Designing an antibody Fv against an XRE family transcriptional regulator

A protein surface rich in arginine, lysine, glutamate and serine is well solvated, and a binder that covers it must compensate for the water it displaces. This is the problem posed by our site, a patch of helices and loops on an XRE family transcriptional regulator from Eubacteriales. Charges of both signs lie close together, with few hydrophobic side chains between them.

Target sequence: MALQKNLADSMAAIRTERKKSLSEFAEELSISRSSLQDILKGKSNPTLSTVELIAKQLEVDPLMLLSCSKSEMHATVYLAHLLDWFQQLSIEQQQEFAAAVDTLFAILIGHKKEGKL

Starting Fv: VH: EVQLVQSGPELKKPGASVKVSCKASGYTSTFRGLNWVRQAPGQGLEWMGWIFSGTGAPTYADDFKGRFVFSLDTSVSTAYLQISSLKAEDTAVYYCERDGSFDNWGQGTLVTVSS VL: DIQVTQSPSSLSASVGDRVTITCITSTDIKTFLNWYQQKPGKVPKLLISGADKLQPGVPSRFSGSGSGTDFTLTISSLQPEDVATYYCLQNNDDPDTFGQGTKVEIK

The two are predicted to dock like this:
Amino acid sequence: MALQKNLADSMAAIRTERKKSLSEFAEELSISRSSLQDILKGKSNPTLSTVELIAKQLEVDPLMLLSCSKSEMHATVYLAHLLDWFQQLSIEQQQEFAAAVDTLFAILIGHKKEGKL
Amino acid sequence: EVQLVQSGPELKKPGASVKVSCKASGYTSTFRGLNWVRQAPGQGLEWMGWIFSGTGAPTYADDFKGRFVFSLDTSVSTAYLQISSLKAEDTAVYYCERDGSFDNWGQGTLVTVSS
Amino acid sequence: DIQVTQSPSSLSASVGDRVTITCITSTDIKTFLNWYQQKPGKVPKLLISGADKLQPGVPSRFSGSGSGTDFTLTISSLQPEDVATYYCLQNNDDPDTFGQGTKVEIK
């Protein structure tokens, strides 16, 4: 099942990133080791209430746990880190970042010719 | 600080049963996960399994599925290991250890099985 | 079950020697490996968690390294109080699995 696999992959990535052993992760989530292992192997069909409780304990969006393929999850985690860093910037720094991105985008579109812009 | 205090040594005959206790003291609001570890005389450590107060559902390593039963009484912050149909090879020290960290160990309970 | 092979099974070294103990696992366990010290007649003591995180109160001559399947405990300068049996434990997947132990002695 795609959703069971997405949940398994998301939770495995979070556990690895946070460096939690199987027991530590089970305790953090307030579930048994066997339930956690079944989820991580993609063999569990937990209720939506269970997924919401897991997401609450992990402090993540429950839709993030269900929506990613493995490659999409790496991108989603990277984008979440960028958004977190961006939100920590002052308004002036955010504006400078946006201007730099606009400049890079103009270069990539190829509107810039040598010696102009 | 949590301390784990285990019940005293047991001398049993083959076929009998034994129940080892492991009482958490200090602060009881954090009695969560507990591991059981066996060490036969002169041998290494064996992970037996884990039990969690939030679910009460034990996990057993394959070699300990059957005669070994973990249980909890959260009202007195005590975990139990029961071994039925004791065999001579069950002679060992049995440790409880808190929270999967293996940093807070009970003092061990020697169970001796001999005829 | 994940197999954990610890080597050597015993060693004898002089005070001041560098001692290396290895654990090899049958599958990738990332960094989820602990090292324990058990002195004769005592309960085990956690030295290193997560492959390389030295526990509070553990002397800095102890260090851990590795990831994936190959892990090493190093004692940079062996001391008399380090006479013990050392165990690794994988806690990545059920069941948790101990290595068979390495007995360290002073010659």
């Amino acid at each position: 099942m795609a959703l069971q696999k997405n949940l398994a992959d998301s939770m495995a990535a979070i556990r690895t990133e946070r460096k939690k052993s199987l027991s530590e992760f089970a305790e953090e989530l307030s579930i048994s080791r066997s339930s956690l292992q079944d989820i991580l192997k993609g063999k569990s069909n937990p209720t939506l209430s269970t997924v919401e409780l897991i997401a609450k304990q992990l402090e993540v969006d429950p839709l993030m746990l269900l929506s990613c393929s493995k490659s999409e999850m790496h991108a989603t985690v990277y984008l979440a880190h960028l958004l977190d860093w961006f939100q920590q910037l002052s308004i002036e720094q955010q504006q400078e970042f946006a201007a730099a991105v606009d400049t890079l985008f103009a270069i990539l579109i190829g509107h810039k010719k040598e010696g102009k812009l | 600080e949590v301390q784990l205090v285990q019940s005293g040594p047991e001398l049993k005959k083959p076929g009998a049963s034994v129940k080892v206790s492991c009482k958490a003291s200090g602060y009881t609001s954090t009695f969560r996960g507990l591991n059981w570890v066996r060490q036969a005389p002169g041998q290494g450590l064996e992970w037996m399994g884990w039990i969690f107060s939030g679910t009460g559902a034990p996990t057993y390593a394959d070699d300990f599925k059957g005669r070994f039963v973990f249980s909890l009484d959260t009202s007195v912050s005590t975990a139990y290991l029961q071994i039925s149909s004791l065999k001579a090879e069950d002679t060992a020290v049995y440790y409880c250890e808190r929270d999967g960290s293996f940093d807070n160990w009970g003092q061990g309970t020697l169970v001796t099985v001999s005829s | 079950d994940i197999q954990v092979t610890q080597s050597p099974s015993s060693l004898s070294a002089s005070v001041g020697d560098r001692v290396t103990i290895t654990c090899i696992t049958s599958t990738d366990i990332k960094t989820f490996l602990n090292w324990y010290q058990q002195k004769p007649g005592k309960v085990p003591k956690l030295l290193i968690s997560g492959a390389d995180k030295l526990q509070p109160g553990v002397p800095s001559r102890f260090s851990g390294s590795g990831s994936g399947t190959d892990f090493t405990l190093t004692i940079s300068s062996l001391q008399p109080e380090d006479v013990a049996t050392y165990y690794c434990l994988q806690n990545n997947d059920d069941p948790d699995t101990f290595g068979q132990g390495t007995k360290v002695e002073i010659k």

All structures and mutational effects here come from computation, not from experiment. Antibody residues carry the prefix H: or L: for the heavy or light chain, target residues have no prefix, and numbering is sequential along each chain. Each round mutates the parent sequence, meaning the best design so far.

In the starting model, the heavy chain covers the target from Ser23 to Arg33, partly through H:Trp47, H:Trp50 and H:Phe52. The light chain lies against the stretch from Arg15 to Leu22 and also reaches Arg33 and Gln37.

Round 1. We begin with H:R32L/H:D99Y/H:G100N/L:F32V. H:Arg32 and H:Gly100 graze Glu27, H:Asp99 sits against it despite their like charges, and L:Phe32 rests on Arg15, Thr16, Lys19, Lys20 and Ser21. The combination is predicted to impair binding and is dropped. No reliable pose emerges. Shrinking the well-packed phenylalanine is a plausible cost, but the four effects cannot be separated.

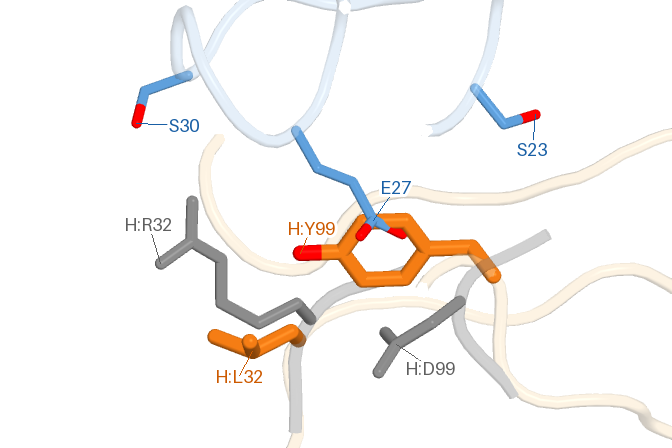
H:D99Y and H:R32L are laid onto the parent's pose near Ser23, Glu27 and Ser30, with old side chains gray, new ones orange and target residues blue. Only one of the repeated predictions is pictured each time, with dashes for its possible hydrogen bonds; the text counts only contacts that most of the models share.

Round 2. L:T31I alters a CDR-L1 threonine that has no consistent contact with the target. The mutation is computed to be favorable and enters the parent sequence. L:Ile31 lies against Lys19, probably using the methylene groups of the lysine as a nonpolar surface. Elsewhere, L:Asp94 gains packing against Arg33 and a backbone hydrogen bond to Gln37, while L:Lys30 leaves Thr16 and L:Asn92 loses its backbone hydrogen bond to Arg15.

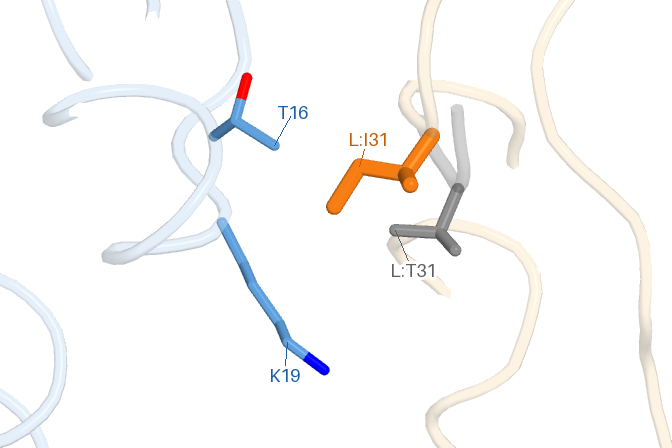
L:T31I is shown beside target Thr16 and Lys19.

Round 3. H:R32Q replaces a CDR-H1 arginine that, in the current parent, lies along Glu27 and forms a salt bridge with it. This is predicted to destabilize the complex severely, so arginine stays. The variant cannot be placed on the target with confidence. Glutamine removes a positive charge near an acidic residue, which may contribute, but without a pose the cause remains uncertain.

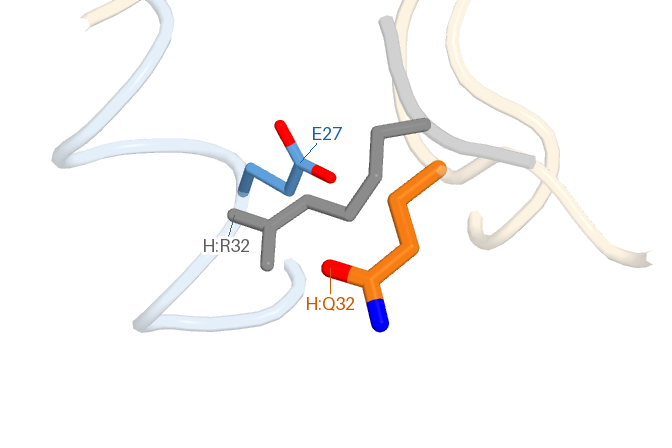
H:R32Q is shown with target Glu27.

Round 4. In H:G33P/H:S101T/L:F32W/L:D94F, every replaced residue touches the target. H:Gly33 and H:Ser101 make backbone hydrogen bonds to Glu27 and Glu24, respectively. L:Phe32 covers the patch around Lys19, and L:Asp94 has a salt bridge to Arg33 as well as its bond to Gln37. The variant underperforms badly in silico and is discarded. It yields no dependable pose. A constrained backbone, added bulk and a lost charge pair are all possible causes, and this round isolates none.

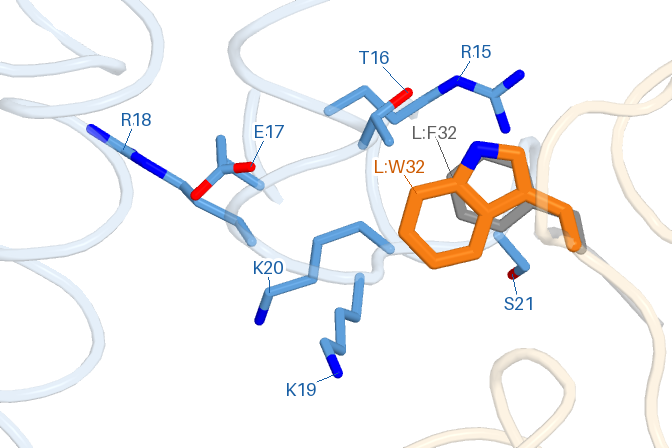
L:F32W is laid onto the parent's pose beside the target segment from Arg15 to Ser21.

Round 5. L:D93E adds a methylene group to a CDR-L3 aspartate that forms a salt bridge with Lys41. The change is predicted to strengthen binding and is carried forward. L:Glu93 keeps the salt bridge, and its neighbor L:Asn92 regains the backbone hydrogen bond to Arg15. The longer side chain may reach the lysine while letting the loop settle more comfortably.

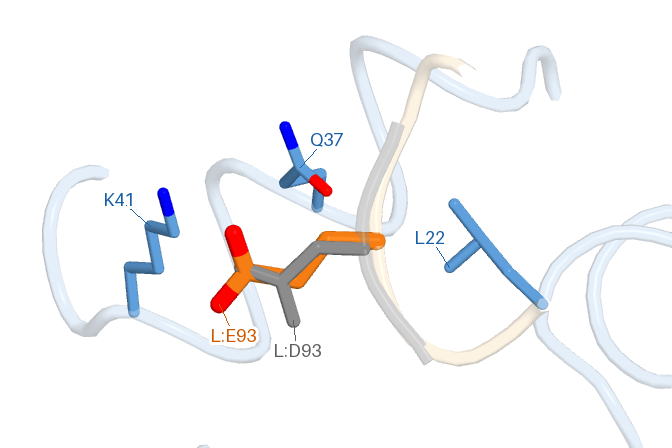
L:D93E appears with target Leu22, Gln37 and Lys41.

Round 6. H:R32K exchanges the arginine paired with Glu27 for another cation. Predicted binding is essentially unchanged, and the parent sequence stands. The lysine only brushes Glu27, so the salt bridge itself appears dispensable. Its loss alone is therefore unlikely to explain the result with glutamine.

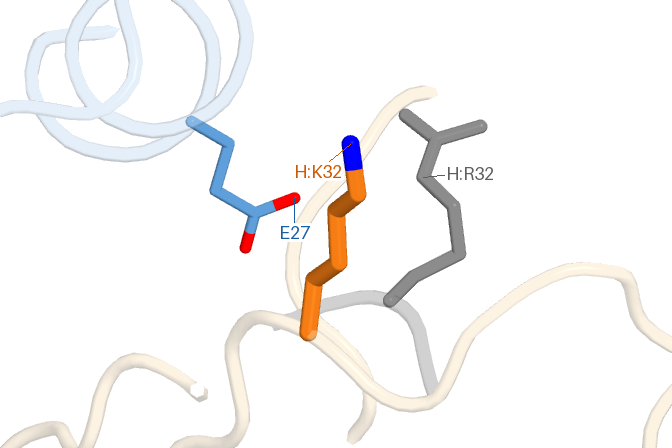
H:R32K is shown next to target Glu27.

Round 7. H:R32K/H:T55V/H:P58I/H:D99T combines that lysine with mutations in CDR-H2 and CDR-H3. In the parent, H:Arg32 pairs with Glu27, H:Thr55 rests on Ser30 and Ile31, H:Pro58 has no persistent target contact, and H:Asp99 touches Ser23. Together these mutations are predicted to stabilize the complex, and all four join the parent sequence. H:Thr99 and H:Trp50 now hydrogen-bond to Glu27, which H:Lys32 hardly reaches. H:Val55 keeps the threonine's contacts, while H:Ile58 stays off the target. H:Ala57 meets Ser32, and H:Thr59 loses its packing against Arg33. Replacing a carboxylate near Glu27 with a hydrogen-bond donor is an attractive explanation, but the gain belongs to the set as a whole.

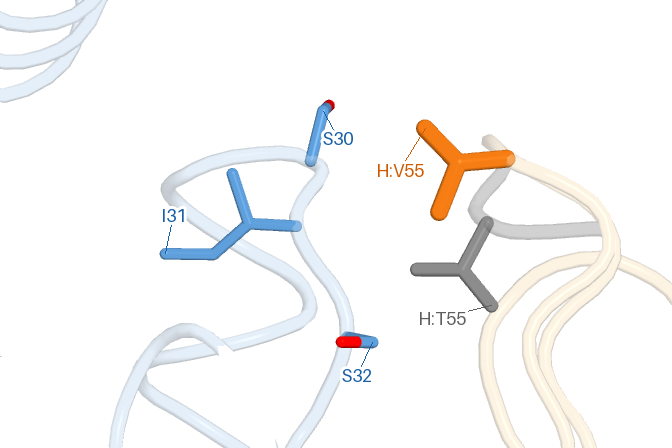
H:T55V is shown with target Ser30, Ile31 and Ser32.

Round 8. H:K32H puts an imidazole in place of the lysine that skims Glu27. The effect is computed to be neutral, and lysine is retained. Histidine touches Glu27 just as lightly, while H:Thr99 picks up a contact with Ser23. Since histidine is mostly uncharged at neutral pH, this parent does not seem to need a full positive charge here.

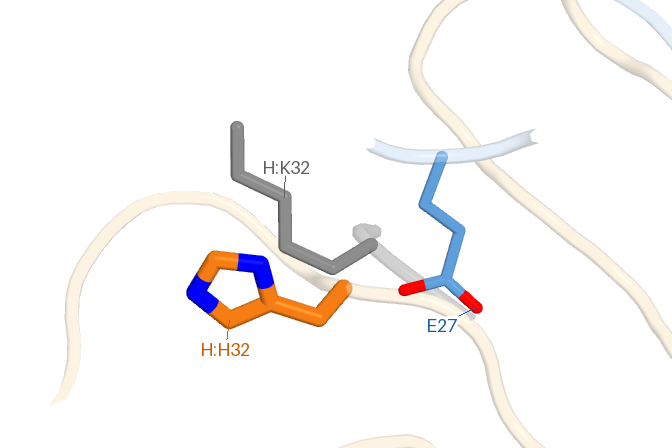
H:K32H is drawn beside target Glu27.

Round 9. H:V55I enlarges the valine lying against Ser30 and Ile31. In silico the variant performs about as well as the parent, which is kept. Isoleucine touches the same residues, and H:Thr99 again meets Ser23. The extra carbon finds no new partner, which probably explains why it adds nothing.

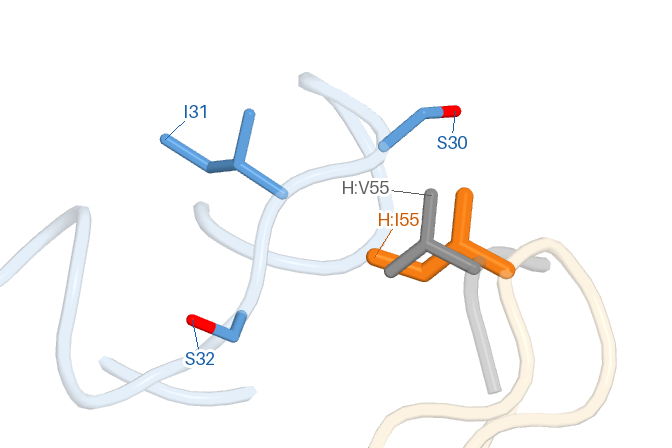
H:V55I appears alongside target Ser30, Ile31 and Ser32.

Round 10. H:A57W places an indole where a CDR-H2 alanine contacts Ser32. This is predicted to weaken binding, and alanine remains. The tryptophan reaches both Ile31 and Ser32, but H:Val55 loses its hold on Ser30 and Ile31. The large ring seems to gain its contact by displacing a neighbor, so a new interaction has to be weighed against those it disrupts.

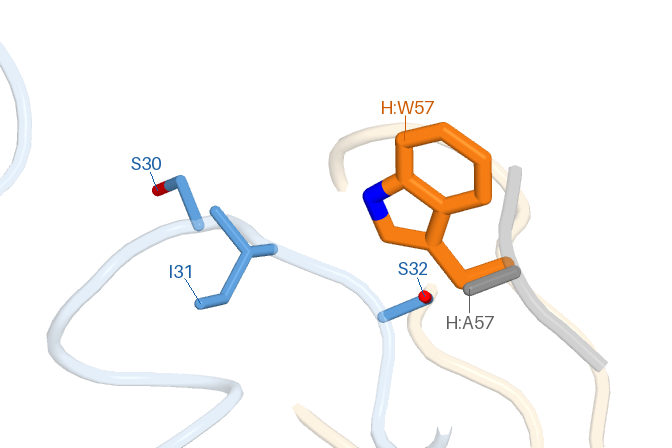
H:A57W is shown near target Ser30, Ile31 and Ser32.

Round 11. H:G33P is now made alone, at a glycine that has only marginal contact with Glu27 in this parent. It is computed to be strongly unfavorable and is rejected. Proline presses against Glu27, and H:Lys32 gains a salt bridge to that residue, but H:Trp50 loses both its hydrogen bond and its packing there. Proline adds bulk, restricts the backbone and lacks an amide hydrogen, any of which could upset the arrangement around the glutamate.

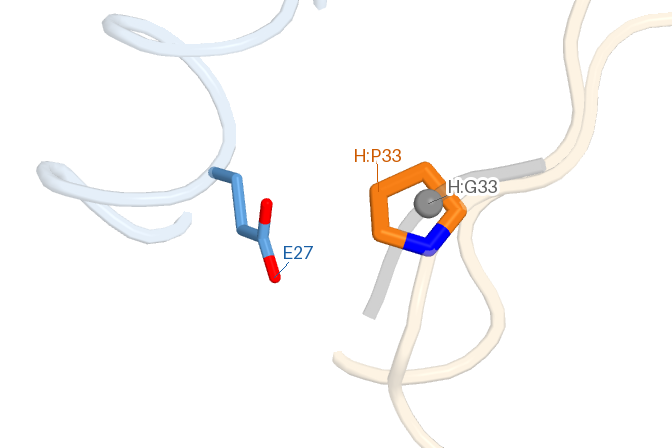
H:G33P is drawn with target Glu27.

Round 12. L:D96E lengthens a CDR-L3 aspartate that forms a salt bridge with Arg33. The mutation is predicted to impair binding greatly, so the parent keeps aspartate. Modeling gives no trustworthy pose. The charge is the same, which suggests that this ion pair depends on exact reach. Compare round 5, where the same substitution is computed to help: whether a change is conservative depends on its surroundings.

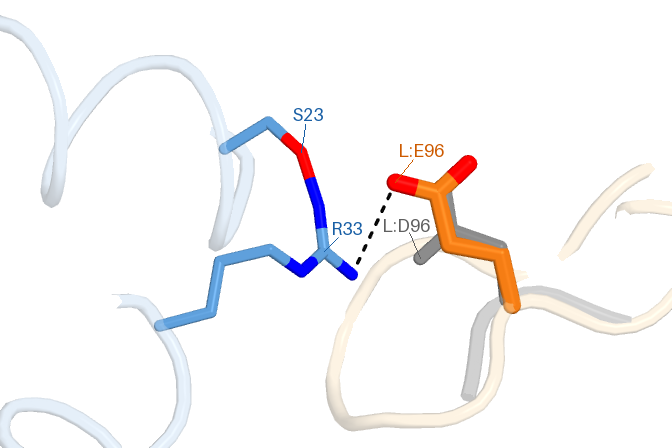
L:D96E is shown with target Ser23 and Arg33.

Round 13. H:T59S removes a methyl group from a CDR-H2 threonine at the fringe of Arg33. The computed stability of the complex hardly moves, and threonine stays. Serine makes similarly faint contact, so the methyl group apparently does little. The contact between H:Thr99 and Ser23 appears once more, again without evident benefit.

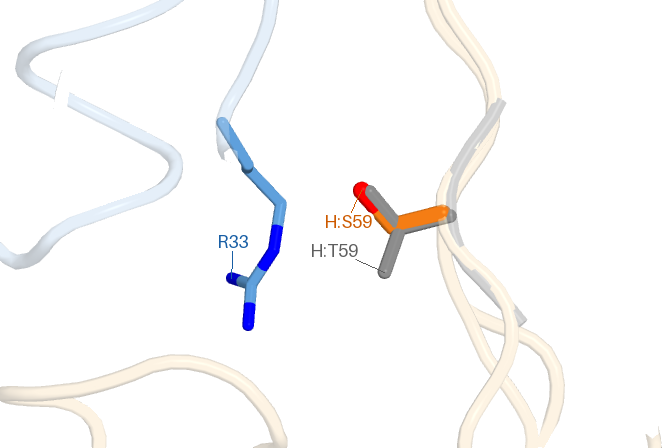
H:T59S appears beside target Arg33.

Round 14. L:F32L substitutes an aliphatic side chain for the ring that spans Arg15, Thr16, Lys19, Lys20 and Ser21. The variant underperforms the parent in silico and is set aside. Leucine retains only Lys20 and Ser21, and the salt bridge from L:Glu93 to Lys41 disappears, although H:Thr99 gains Ser23. Hydrophobicity alone seems insufficient here. The broad, flat ring probably lets one residue cover both the end of the helix and the adjoining loop.

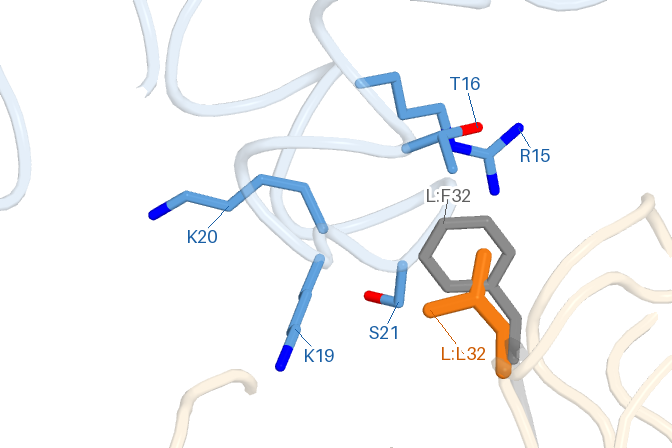
L:F32L is shown among target Arg15, Thr16, Lys19, Lys20 and Ser21.

Round 15. L:P95Y changes a proline that sits among the acidic residues of CDR-L3 and scarcely contacts Arg33. The substitution is predicted to destabilize the complex and is not adopted. Tyrosine engages Arg33 no more than proline does. L:Asp94 trades its salt bridge and packing with Arg33 for a backbone hydrogen bond, L:Glu93 loses Lys41, and H:Thr59 comes against Arg33. The proline likely serves by shaping the loop so that its neighbors' carboxylates meet their partners.

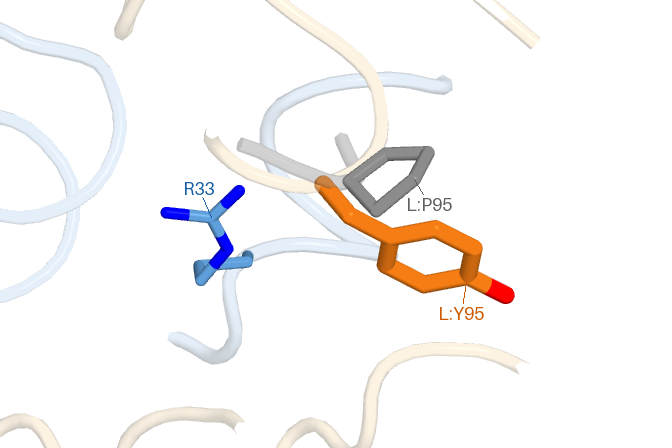
L:P95Y is drawn near target Arg33.

Round 16. L:N91Y replaces a CDR-L3 asparagine that nestles against Ser21 and shares a main-chain hydrogen bond with Leu22. Binding is predicted to weaken sharply, and asparagine is retained. No convincing bound arrangement is found. A backbone bond requires the two chains to approach closely, and a bulky tyrosine may prevent that approach.

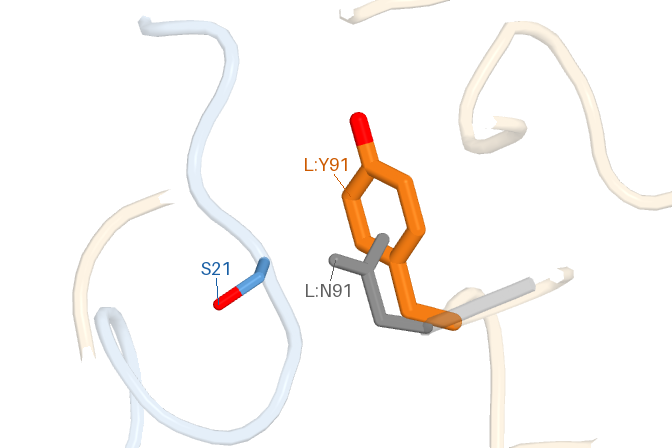
L:N91Y is shown next to target Ser21.

Round 17. H:K32R restores the original arginine in place of the lysine that grazes Glu27. The reversion is computed to make no appreciable difference, so the parent sequence keeps lysine. Arginine now makes only glancing contact too, without its earlier salt bridge, perhaps because Glu27 is already engaged by H:Trp50 and H:Thr99.

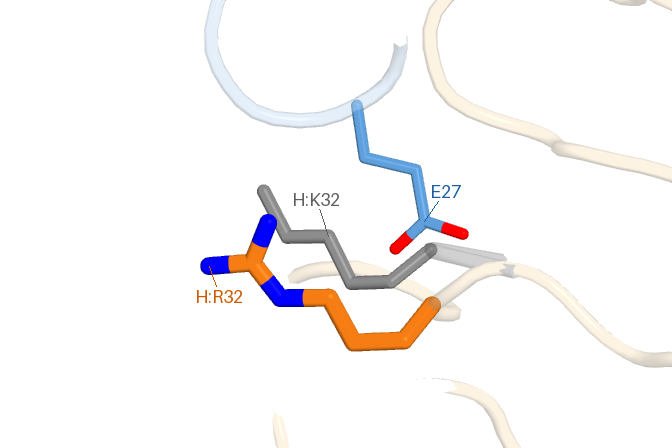
H:K32R appears with target Glu27.

The best design overall is the parent sequence established in round 7, carrying H:R32K/H:T55V/H:P58I/H:D99T/L:T31I/L:D93E. It far outperforms the starting Fv in silico, although confidence in its modeled interface is only moderate.

Final Fv: VH: EVQLVQSGPELKKPGASVKVSCKASGYTSTFKGLNWVRQAPGQGLEWMGWIFSGVGAITYADDFKGRFVFSLDTSVSTAYLQISSLKAEDTAVYYCERTGSFDNWGQGTLVTVSS VL: DIQVTQSPSSLSASVGDRVTITCITSTDIKIFLNWYQQKPGKVPKLLISGADKLQPGVPSRFSGSGSGTDFTLTISSLQPEDVATYYCLQNNEDPDTFGQGTKVEIK

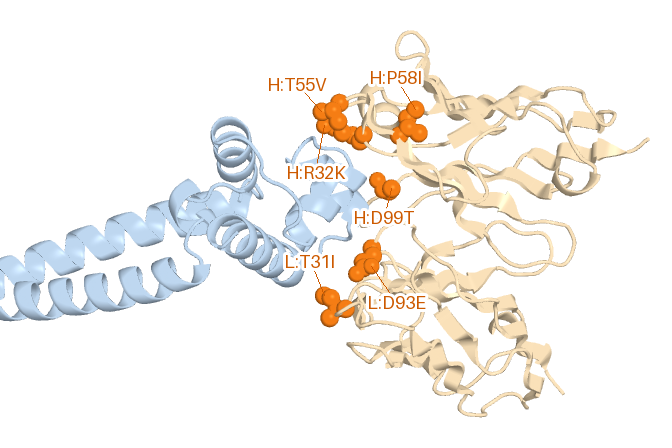
The whole final complex is shown with the target pale blue, the binder pale orange and the side chains that differ from the start as orange spheres.

What does this target want from a binder? On the light chain, the predictions favor an acidic CDR-L3 with carefully matched side-chain lengths: L:Glu93 for Lys41, and L:Asp94 and L:Asp96 for Arg33, with L:Pro95 between them. The compact L:Asn91 bonds to the backbone of Leu22, and L:Asn92 to Arg15. In CDR-L1, the preferred residues are the aromatic L:Phe32, spanning helix and loop, and the nonpolar L:Ile31 against Lys19.

On the heavy chain, the favored model packs H:Trp47 and H:Trp50 against Arg33 and surrounds Glu27 with H:Phe52 and the neutral hydrogen-bond donors H:Trp50 and H:Thr99, although the threonine is never tested alone. Valine or isoleucine at H:55 and a small residue at H:57 suit the loop from Ser30 to Ser32. H:59 accepts threonine or serine. H:32 accepts lysine, arginine or histidine, whereas glutamine is computed to be very costly in an earlier parent.

The predictions argue against proline at H:33, large aromatics at H:57, L:91 or L:95, leucine in place of the ring at L:32, and a longer acid at L:96. Overall, they favor well-placed polar groups and modest nonpolar additions over bulk that disturbs neighboring contacts.